Reading an antibody interface through heavy- and light-chain mutations against a prolyl isomerase

The target was a peptidyl-prolyl cis-trans isomerase, an enzyme that helps proline-containing chains switch between two shapes. The binder was an antibody Fv, with a heavy chain (HC) and a light chain (LC).

Target sequence: MSVQLPTATGSFGDKPEISFPTPNAPEGLQVEVLEQGTGDTVEVGQTIVVNYLGQSWGGGVFDNSWDRGQTISFPIGVGMVIGGWDEGLPGKQIGSRVLLSIPPELGYGPRGVPQAGIGPNATLVFVVDIVGVE
Starting design, HC then LC: VH: QVQLQQSGGGLVQPGGSMKIFCAASGFKFFFIFADWVRQSPEKGLEWVAEIVILIIPNETYYAESVKGRFTITRDDSKSRMSLQMNSLRAEDTGIYYCSGDHMYHDYWGQGTTVTVSS VL: DIQLTQTPLSLPVSLGDQASISCRSSQSLDDDDGDNSLHWYLQKPGQSPKLLIYKASNRMSGVPDRFSGSGSGTDFTLKISSVEAEDLGVYFCSQESEYMTFGGGTKLEIK

Residues are numbered sequentially along each chain as shown, not by an antibody scheme. Every structure and every binding outcome below was computed; none was measured.

In the starting model, HC did most of the work. Its CDR-H1 placed I32 against the target's I82 and Y108, and F33 against the target's R111 and V113. In CDR-H2, E50 formed a salt bridge with the target's R111, V52 and L54 lay against the target's V113, and L54 also met the target's Y108. In CDR-H3, M103 rested on the target's E105. LC contributed mainly D33 in CDR-L1, hydrogen-bonded to the target's N121. Each variant was built on the incumbent, the best design so far, and replaced it only if predicted to bind better.

1. The first variant combined HC F27Y + F29Y + I56L with LC D31N. In the incumbent, HC I56 sat against the target's I72 and its backbone hydrogen-bonded to the target's R68. HC F29 and LC D31 made only glancing contacts, and HC F27 none that lasted. Provided these mutations were present, the binder's hold on the target was predicted to stay about the same, so the incumbent remained. L56 kept both of I56's contacts, plausibly because leucine and isoleucine are similar in size and greasiness.

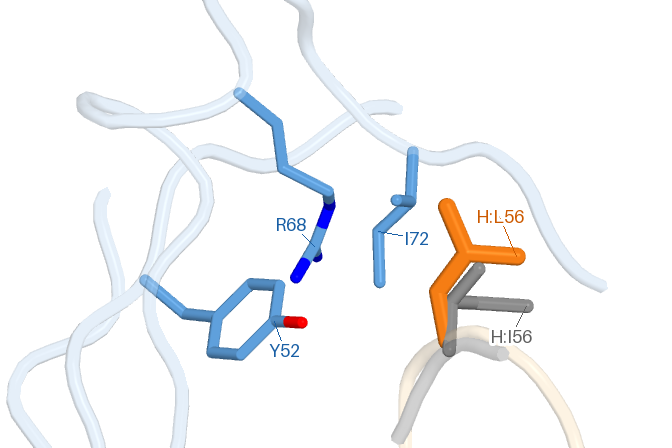
HC I56L beside the target's Y52, R68 and I72, with the old side chain gray, the new one orange and the target's residues blue. Each close-up shows one of several predicted models, with close polar atoms joined by dashes; only those that persist from model to model count as bonds in the text.

2. Next came HC F30I + F33V. F30 only grazed the target's G79, whereas F33 lay against the target's R111 and V113. In the model, the pair rendered the binder less sticky toward the target, and the incumbent stayed. The new contacts could not be modelled reliably. One likely factor is that valine is smaller than phenylalanine and has no ring to offer R111.

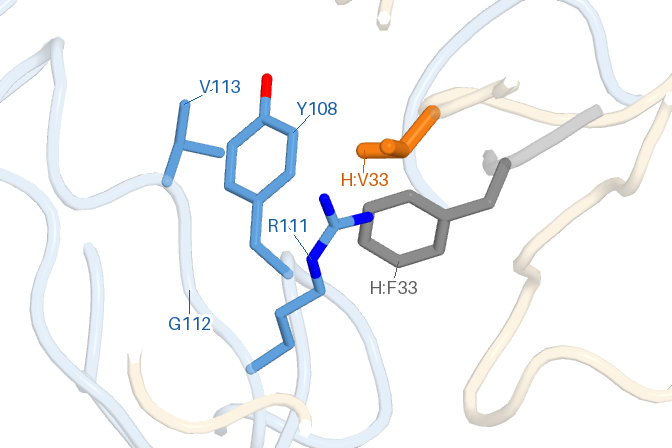
HC F33V near the target's Y108, R111, G112 and V113.

3. This variant carried HC K28G + E50Q. K28 had a slight contact with the target's V78, and E50 held its salt bridge with the target's R111. Following these mutations, the target was predicted to be bound worse than by the incumbent, which was kept. No dependable model of the new contacts emerged, but glutamine is neutral and cannot replace glutamate's charge opposite R111.

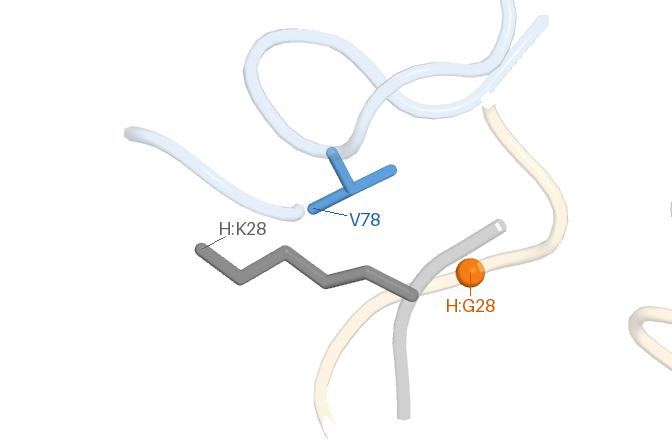
HC K28G near the target's V78, with the variant laid onto the earlier design's pose.

4. Four mutations were joined here: HC F33I + L54V with LC D33G + E96V. HC F33 and L54 met the target's V113, along with R111 and Y108 respectively. LC D33 hydrogen-bonded to the target's N121, and LC E96 lightly touched the target's R111. Together they may have rendered the binder less potent at binding the target than the incumbent, which stood. The variant's contacts remained unresolved. All four replacements are smaller, so lost contact surface is a reasonable suspicion.

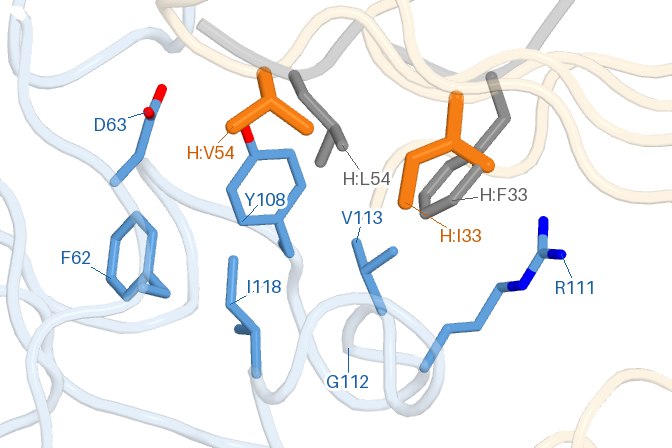
HC F33I and L54V among the target's F62, D63, Y108, R111, G112, V113 and I118.

5. HC F33L + L54F changed two neighbors of the target's V113; F33 also met the target's R111, and L54 the target's Y108. Once both were introduced, the binder became a weaker binder by prediction, and the incumbent held its place. The new arrangement was too uncertain to read. Leucine removes the ring at 33 while phenylalanine adds bulk at 54, and either could have hurt.

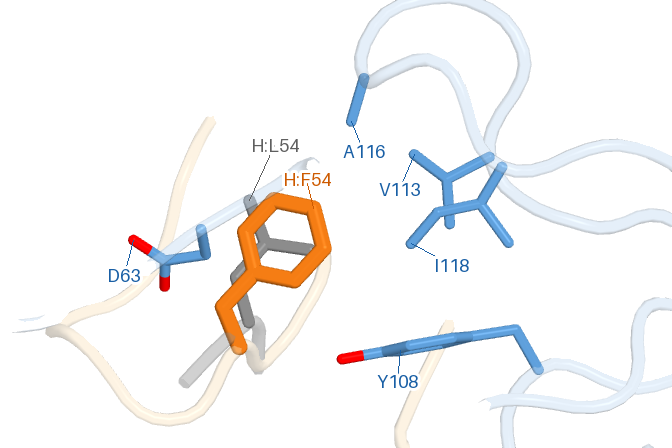
HC L54F beside the target's D63, Y108, V113, A116 and I118.

6. The next variant was HC F31Q + I32Y + F33M with LC D31K. HC I32 rested on the target's I82 and Y108, and HC F33 on the target's R111 and V113. HC F31 had no lasting contact, and LC D31 only brushed the target's N121. So, this variant versus the incumbent: it was predicted to bind weaker, and was dropped. Its contacts could not be placed with confidence. Methionine lacks phenylalanine's aromatic ring, which may have mattered at 33.

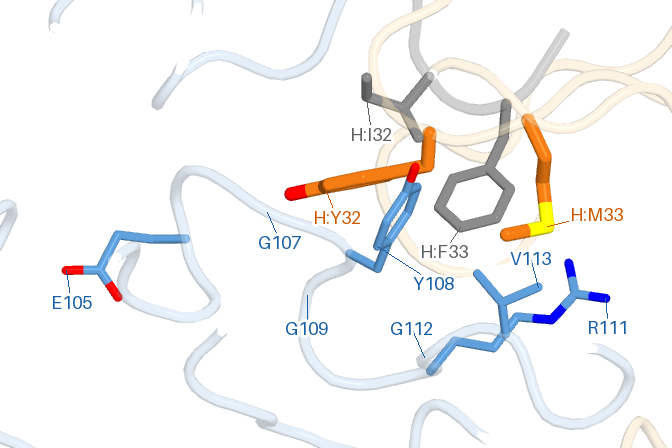
HC I32Y and F33M near the target's E105, G107, Y108, G109, R111, G112 and V113.

7. HC F33Y + E50D + L54P was paired with LC Y99N. HC F33 and E50 both engaged the target's R111, F33 and L54 met the target's V113, and L54 also met the target's Y108. LC Y99 made slight contact with the target's R111 and Q115. Provided these mutations were present, the binder's hold was predicted to loosen, and the incumbent remained. The new interface was not clearly resolved. Aspartate keeps the charge at 50 but is shorter, so it may reach R111 less well.

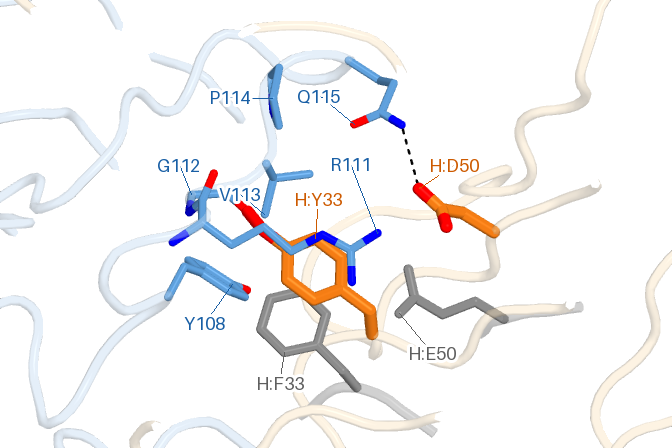
HC F33Y and E50D near the target's Y108, R111, G112, V113, P114 and Q115.

8. HC I32E + E50D joined LC D33S + Y99R. HC I32 met the target's I82 and Y108, HC E50 bridged to the target's R111, LC D33 hydrogen-bonded to the target's N121, and LC Y99 skimmed the target's R111 and Q115. In the model, this set rendered the binder far less sticky toward the target, and the incumbent stayed. No new contacts could be trusted. A charged glutamate is a poor match for the greasy I82, a probable contributor.

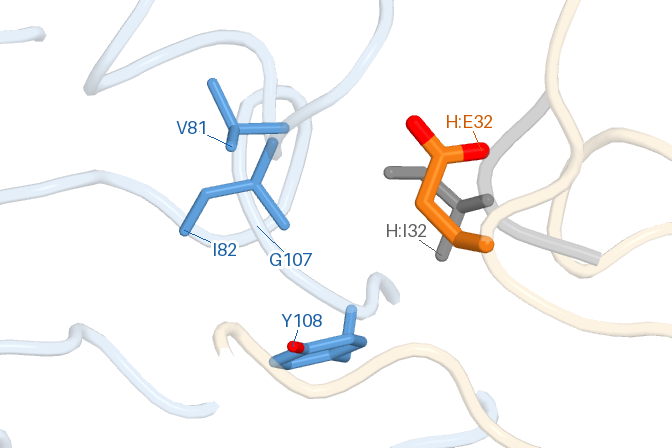
HC I32E near the target's V81, I82, G107 and Y108.

9. HC F27M was combined with LC Y99E. F27 had no lasting contact with the target, and Y99 touched the target's R111 and Q115 only lightly. Following these mutations, the target was predicted to be bound about as well as by the incumbent, which was retained. Neither new residue made a steady contact. Presumably there was little to lose at either position.

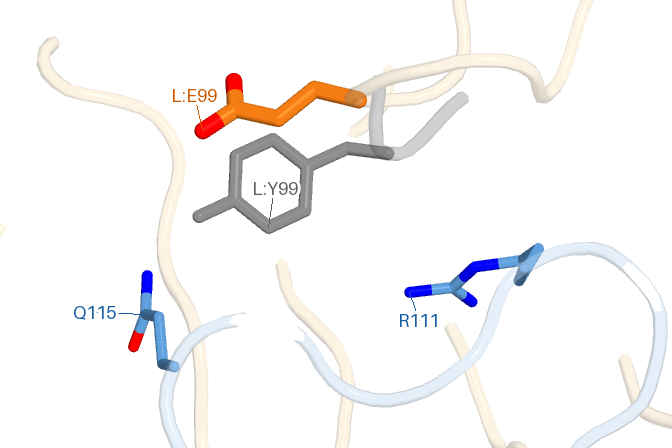
LC Y99E near the target's R111 and Q115.

10. HC V52Y was tried with LC Y99V. V52 nestled against the target's V113, and Y99 made its light contact with the target's R111 and Q115. The pair may have rendered the binder less potent at binding the target than the incumbent, which was kept. The altered contacts stayed unclear. Tyrosine is much bulkier than valine and may have been crowded at 52.

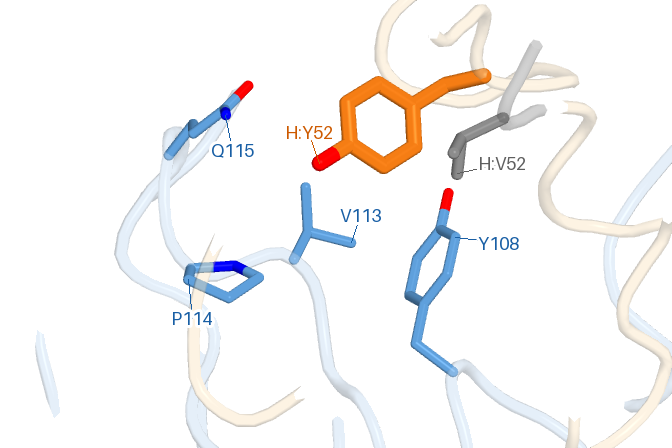
HC V52Y near the target's Y108, V113, P114 and Q115.

11. HC K28M + L54R came next. K28 slightly touched the target's V78, while L54 lay against the target's Y108 and V113. Once these were introduced, the binder became, by prediction, a weaker binder, and the incumbent was unchanged. A reliable picture of the new side chains was lacking. Arginine brings a charge to a spot where leucine had met greasy V113, a likely mismatch.

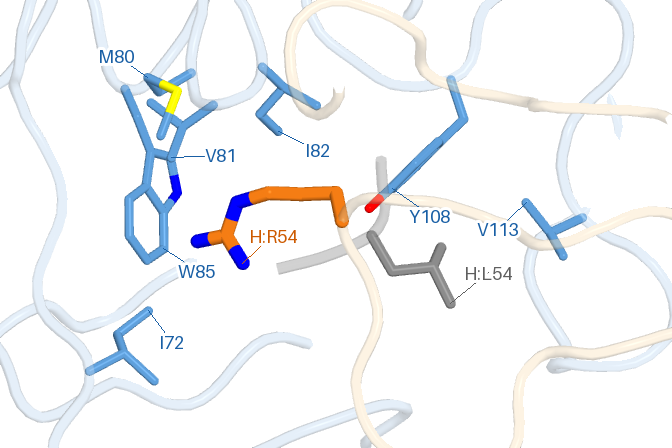
HC L54R near the target's I72, M80, V81, I82, W85, Y108 and V113.

12. HC E50D + L54F altered the salt-bridge partner of the target's R111 and the residue resting on the target's Y108 and V113. So, this variant versus the incumbent: it was predicted to bind weaker, and the incumbent stayed. The model did not settle the new contacts. A shorter acid at 50 and a bulkier side chain at 54 are both plausible causes, and cannot be separated here.

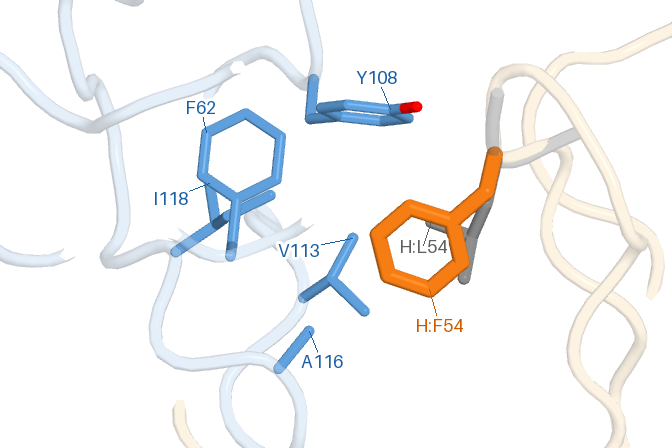
HC L54F near the target's F62, Y108, V113, A116 and I118.

13. HC F27K + F33I paired a residue without steady target contact with one lying on the target's R111 and V113. Provided both were present, the binder's hold was predicted to loosen, leaving the incumbent in place. The resulting contacts were not well defined. Isoleucine is greasy but has no ring, which may explain some of the loss, though K27 cannot be excluded.

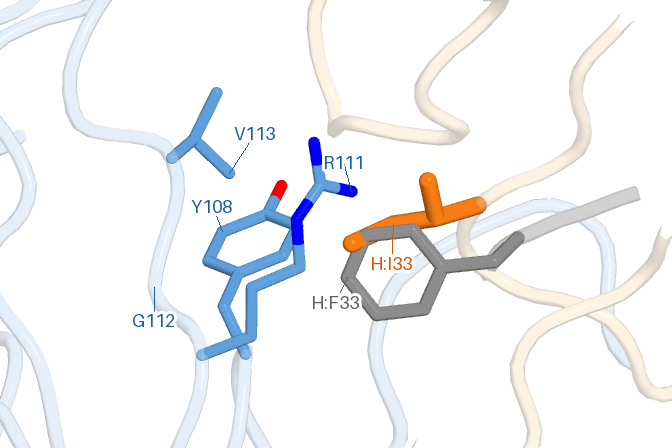
HC F33I near the target's Y108, R111, G112 and V113.

14. This variant carried HC H102R + M103D + Y104L with LC E96W. M103 rested on the target's E105, and LC E96 lightly touched the target's R111; HC H102 and Y104 had no steady contact. In the model, the four rendered the binder far stickier toward the target, and this variant became the new incumbent. R102 now met the target's G79, L104 the target's P110, and LC W96 the target's P110 and R111, while D103 only grazed E105. Elsewhere, HC D35 gained a salt bridge with R111, and LC D33 lost its bond to N121. Tryptophan's broad aromatic surface plausibly suits P110, but no single mutation can be credited.

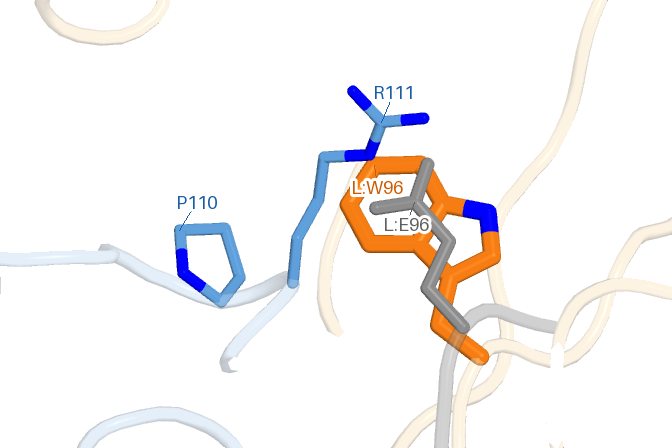
LC E96W near the target's P110 and R111, with the old binder laid onto the new pose.

15. On the new incumbent, HC F29G + F30A was tried. F29 had no steady contact, and F30 sat against the target's G79. Following these mutations, the target was predicted to be bound better than by the incumbent, so the variant took its place. A30 now formed a backbone-to-backbone hydrogen bond with G79, and G29 lightly touched the target's V78 and G79. Smaller side chains may have left the backbone room to approach.

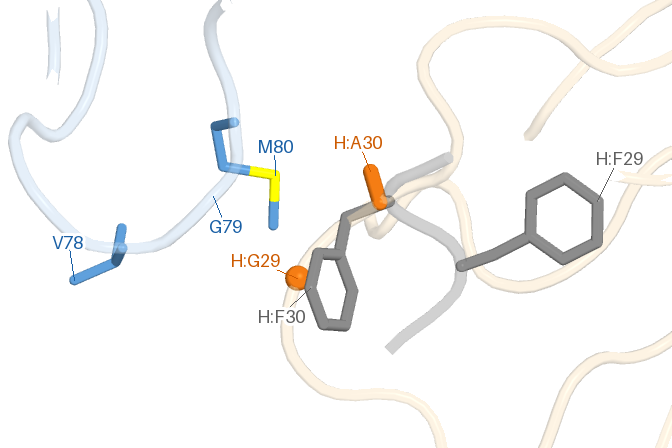
HC F30A and F29G near the target's V78, G79 and M80.

16. HC F33L + D103Y was combined with LC D35N + Y99F. HC F33 now covered the target's Y108, R111 and G112, and LC Y99 lay on the target's Q115. HC D103 and LC D35 made only slight contacts, with the target's E105 and N121. Together they may have rendered the binder far less potent at binding the target than the incumbent, which was kept. L33 retained only R111, and the hydrogen bonds from HC A30 and R102 to G79 disappeared. Y103 gained contact with E105 and L106, and LC F99 kept Q115. Leucine's smaller, ringless side chain may account for the shrinkage at 33.

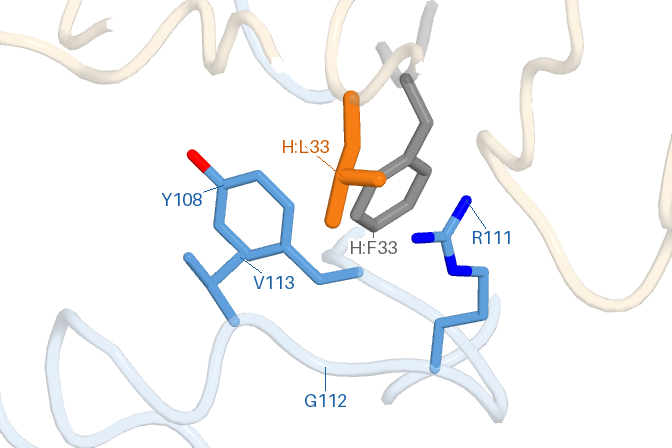
HC F33L near the target's Y108, R111, G112 and V113.

17. HC I55K + I56D changed two CDR-H2 residues with only light contacts: I55 with the target's Y52, F62, D63 and Y108, and I56 with the target's D63 and R68. Once they were introduced, the binder became, by prediction, a tighter binder, and the variant became the incumbent. K55 settled against D63, its backbone also hydrogen-bonding there, and D56 rested on the target's I72. The unchanged HC L54 gained contact with the target's F62, V113 and I118. Lysine's positive charge probably suits the acidic D63; the contacts do not make D56's share clear.

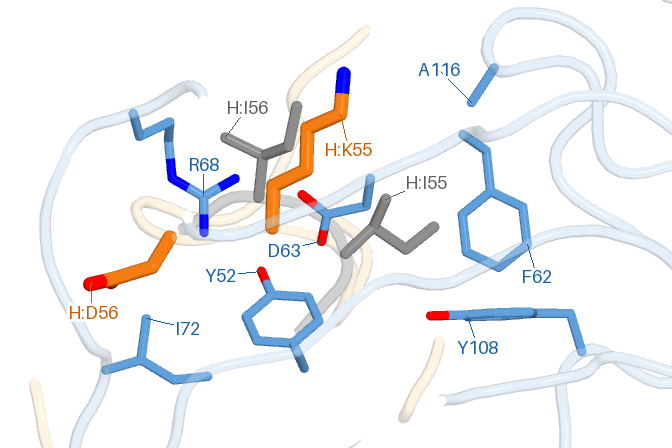
HC I55K and I56D among the target's Y52, F62, D63, R68, I72, Y108 and A116.

That last variant was the overall best, predicted to bind far better than the starting design. It carried HC F29G + F30A + I55K + I56D + H102R + M103D + Y104L and LC E96W.

Final design, HC then LC: VH: QVQLQQSGGGLVQPGGSMKIFCAASGFKGAFIFADWVRQSPEKGLEWVAEIVILKDPNETYYAESVKGRFTITRDDSKSRMSLQMNSLRAEDTGIYYCSGDRDLHDYWGQGTTVTVSS VL: DIQLTQTPLSLPVSLGDQASISCRSSQSLDDDDGDNSLHWYLQKPGQSPKLLIYKASNRMSGVPDRFSGSGSGTDFTLKISSVEAEDLGVYFCSQWSEYMTFGGGTKLEIK

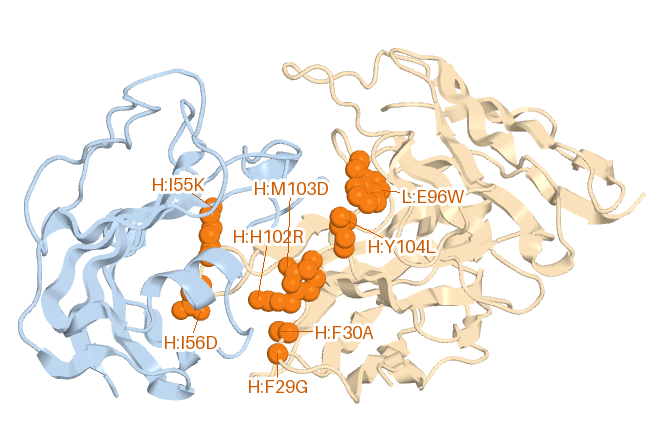
The whole final complex, target pale blue and binder pale orange, with side chains that differ from the start as orange spheres.

What this target wants from a binder, as far as the predictions go, is a greasy, aromatic core with well-placed charges around it. At the center, they favor keeping HC F33 against the target's Y108, R111, G112 and V113: V, I, L, M and Y all appeared only in weaker variants, though never alone. HC I32, V52 and L54 call for compact, greasy side chains; the charged, bulky or proline replacements tried there also fell in weaker variants, again with other changes alongside.

The target's R111 favors acids. HC E50 and D35 both bridged to it in the final model, and variants with Q or the shorter D at 50 were predicted weaker, without isolating that position. An aromatic W at LC 96 and a leucine at HC 104 fit the target's P110, while HC R102 reached the target's D86 through a salt bridge and the backbones of G79 and V81 through hydrogen bonds. These arrived together, so their shares are unknown. Small residues at HC 29 and 30 suit the approach to G79, and a lysine at HC 55 suits D63, each with the same caveat about its partner mutation.

HC F27 looked more forgiving: Y and M were tolerated, though K came with a loss. The predictions advise against trimming the ring at HC 33, neutralizing or shortening HC E50, or placing charge at HC 32 or 54.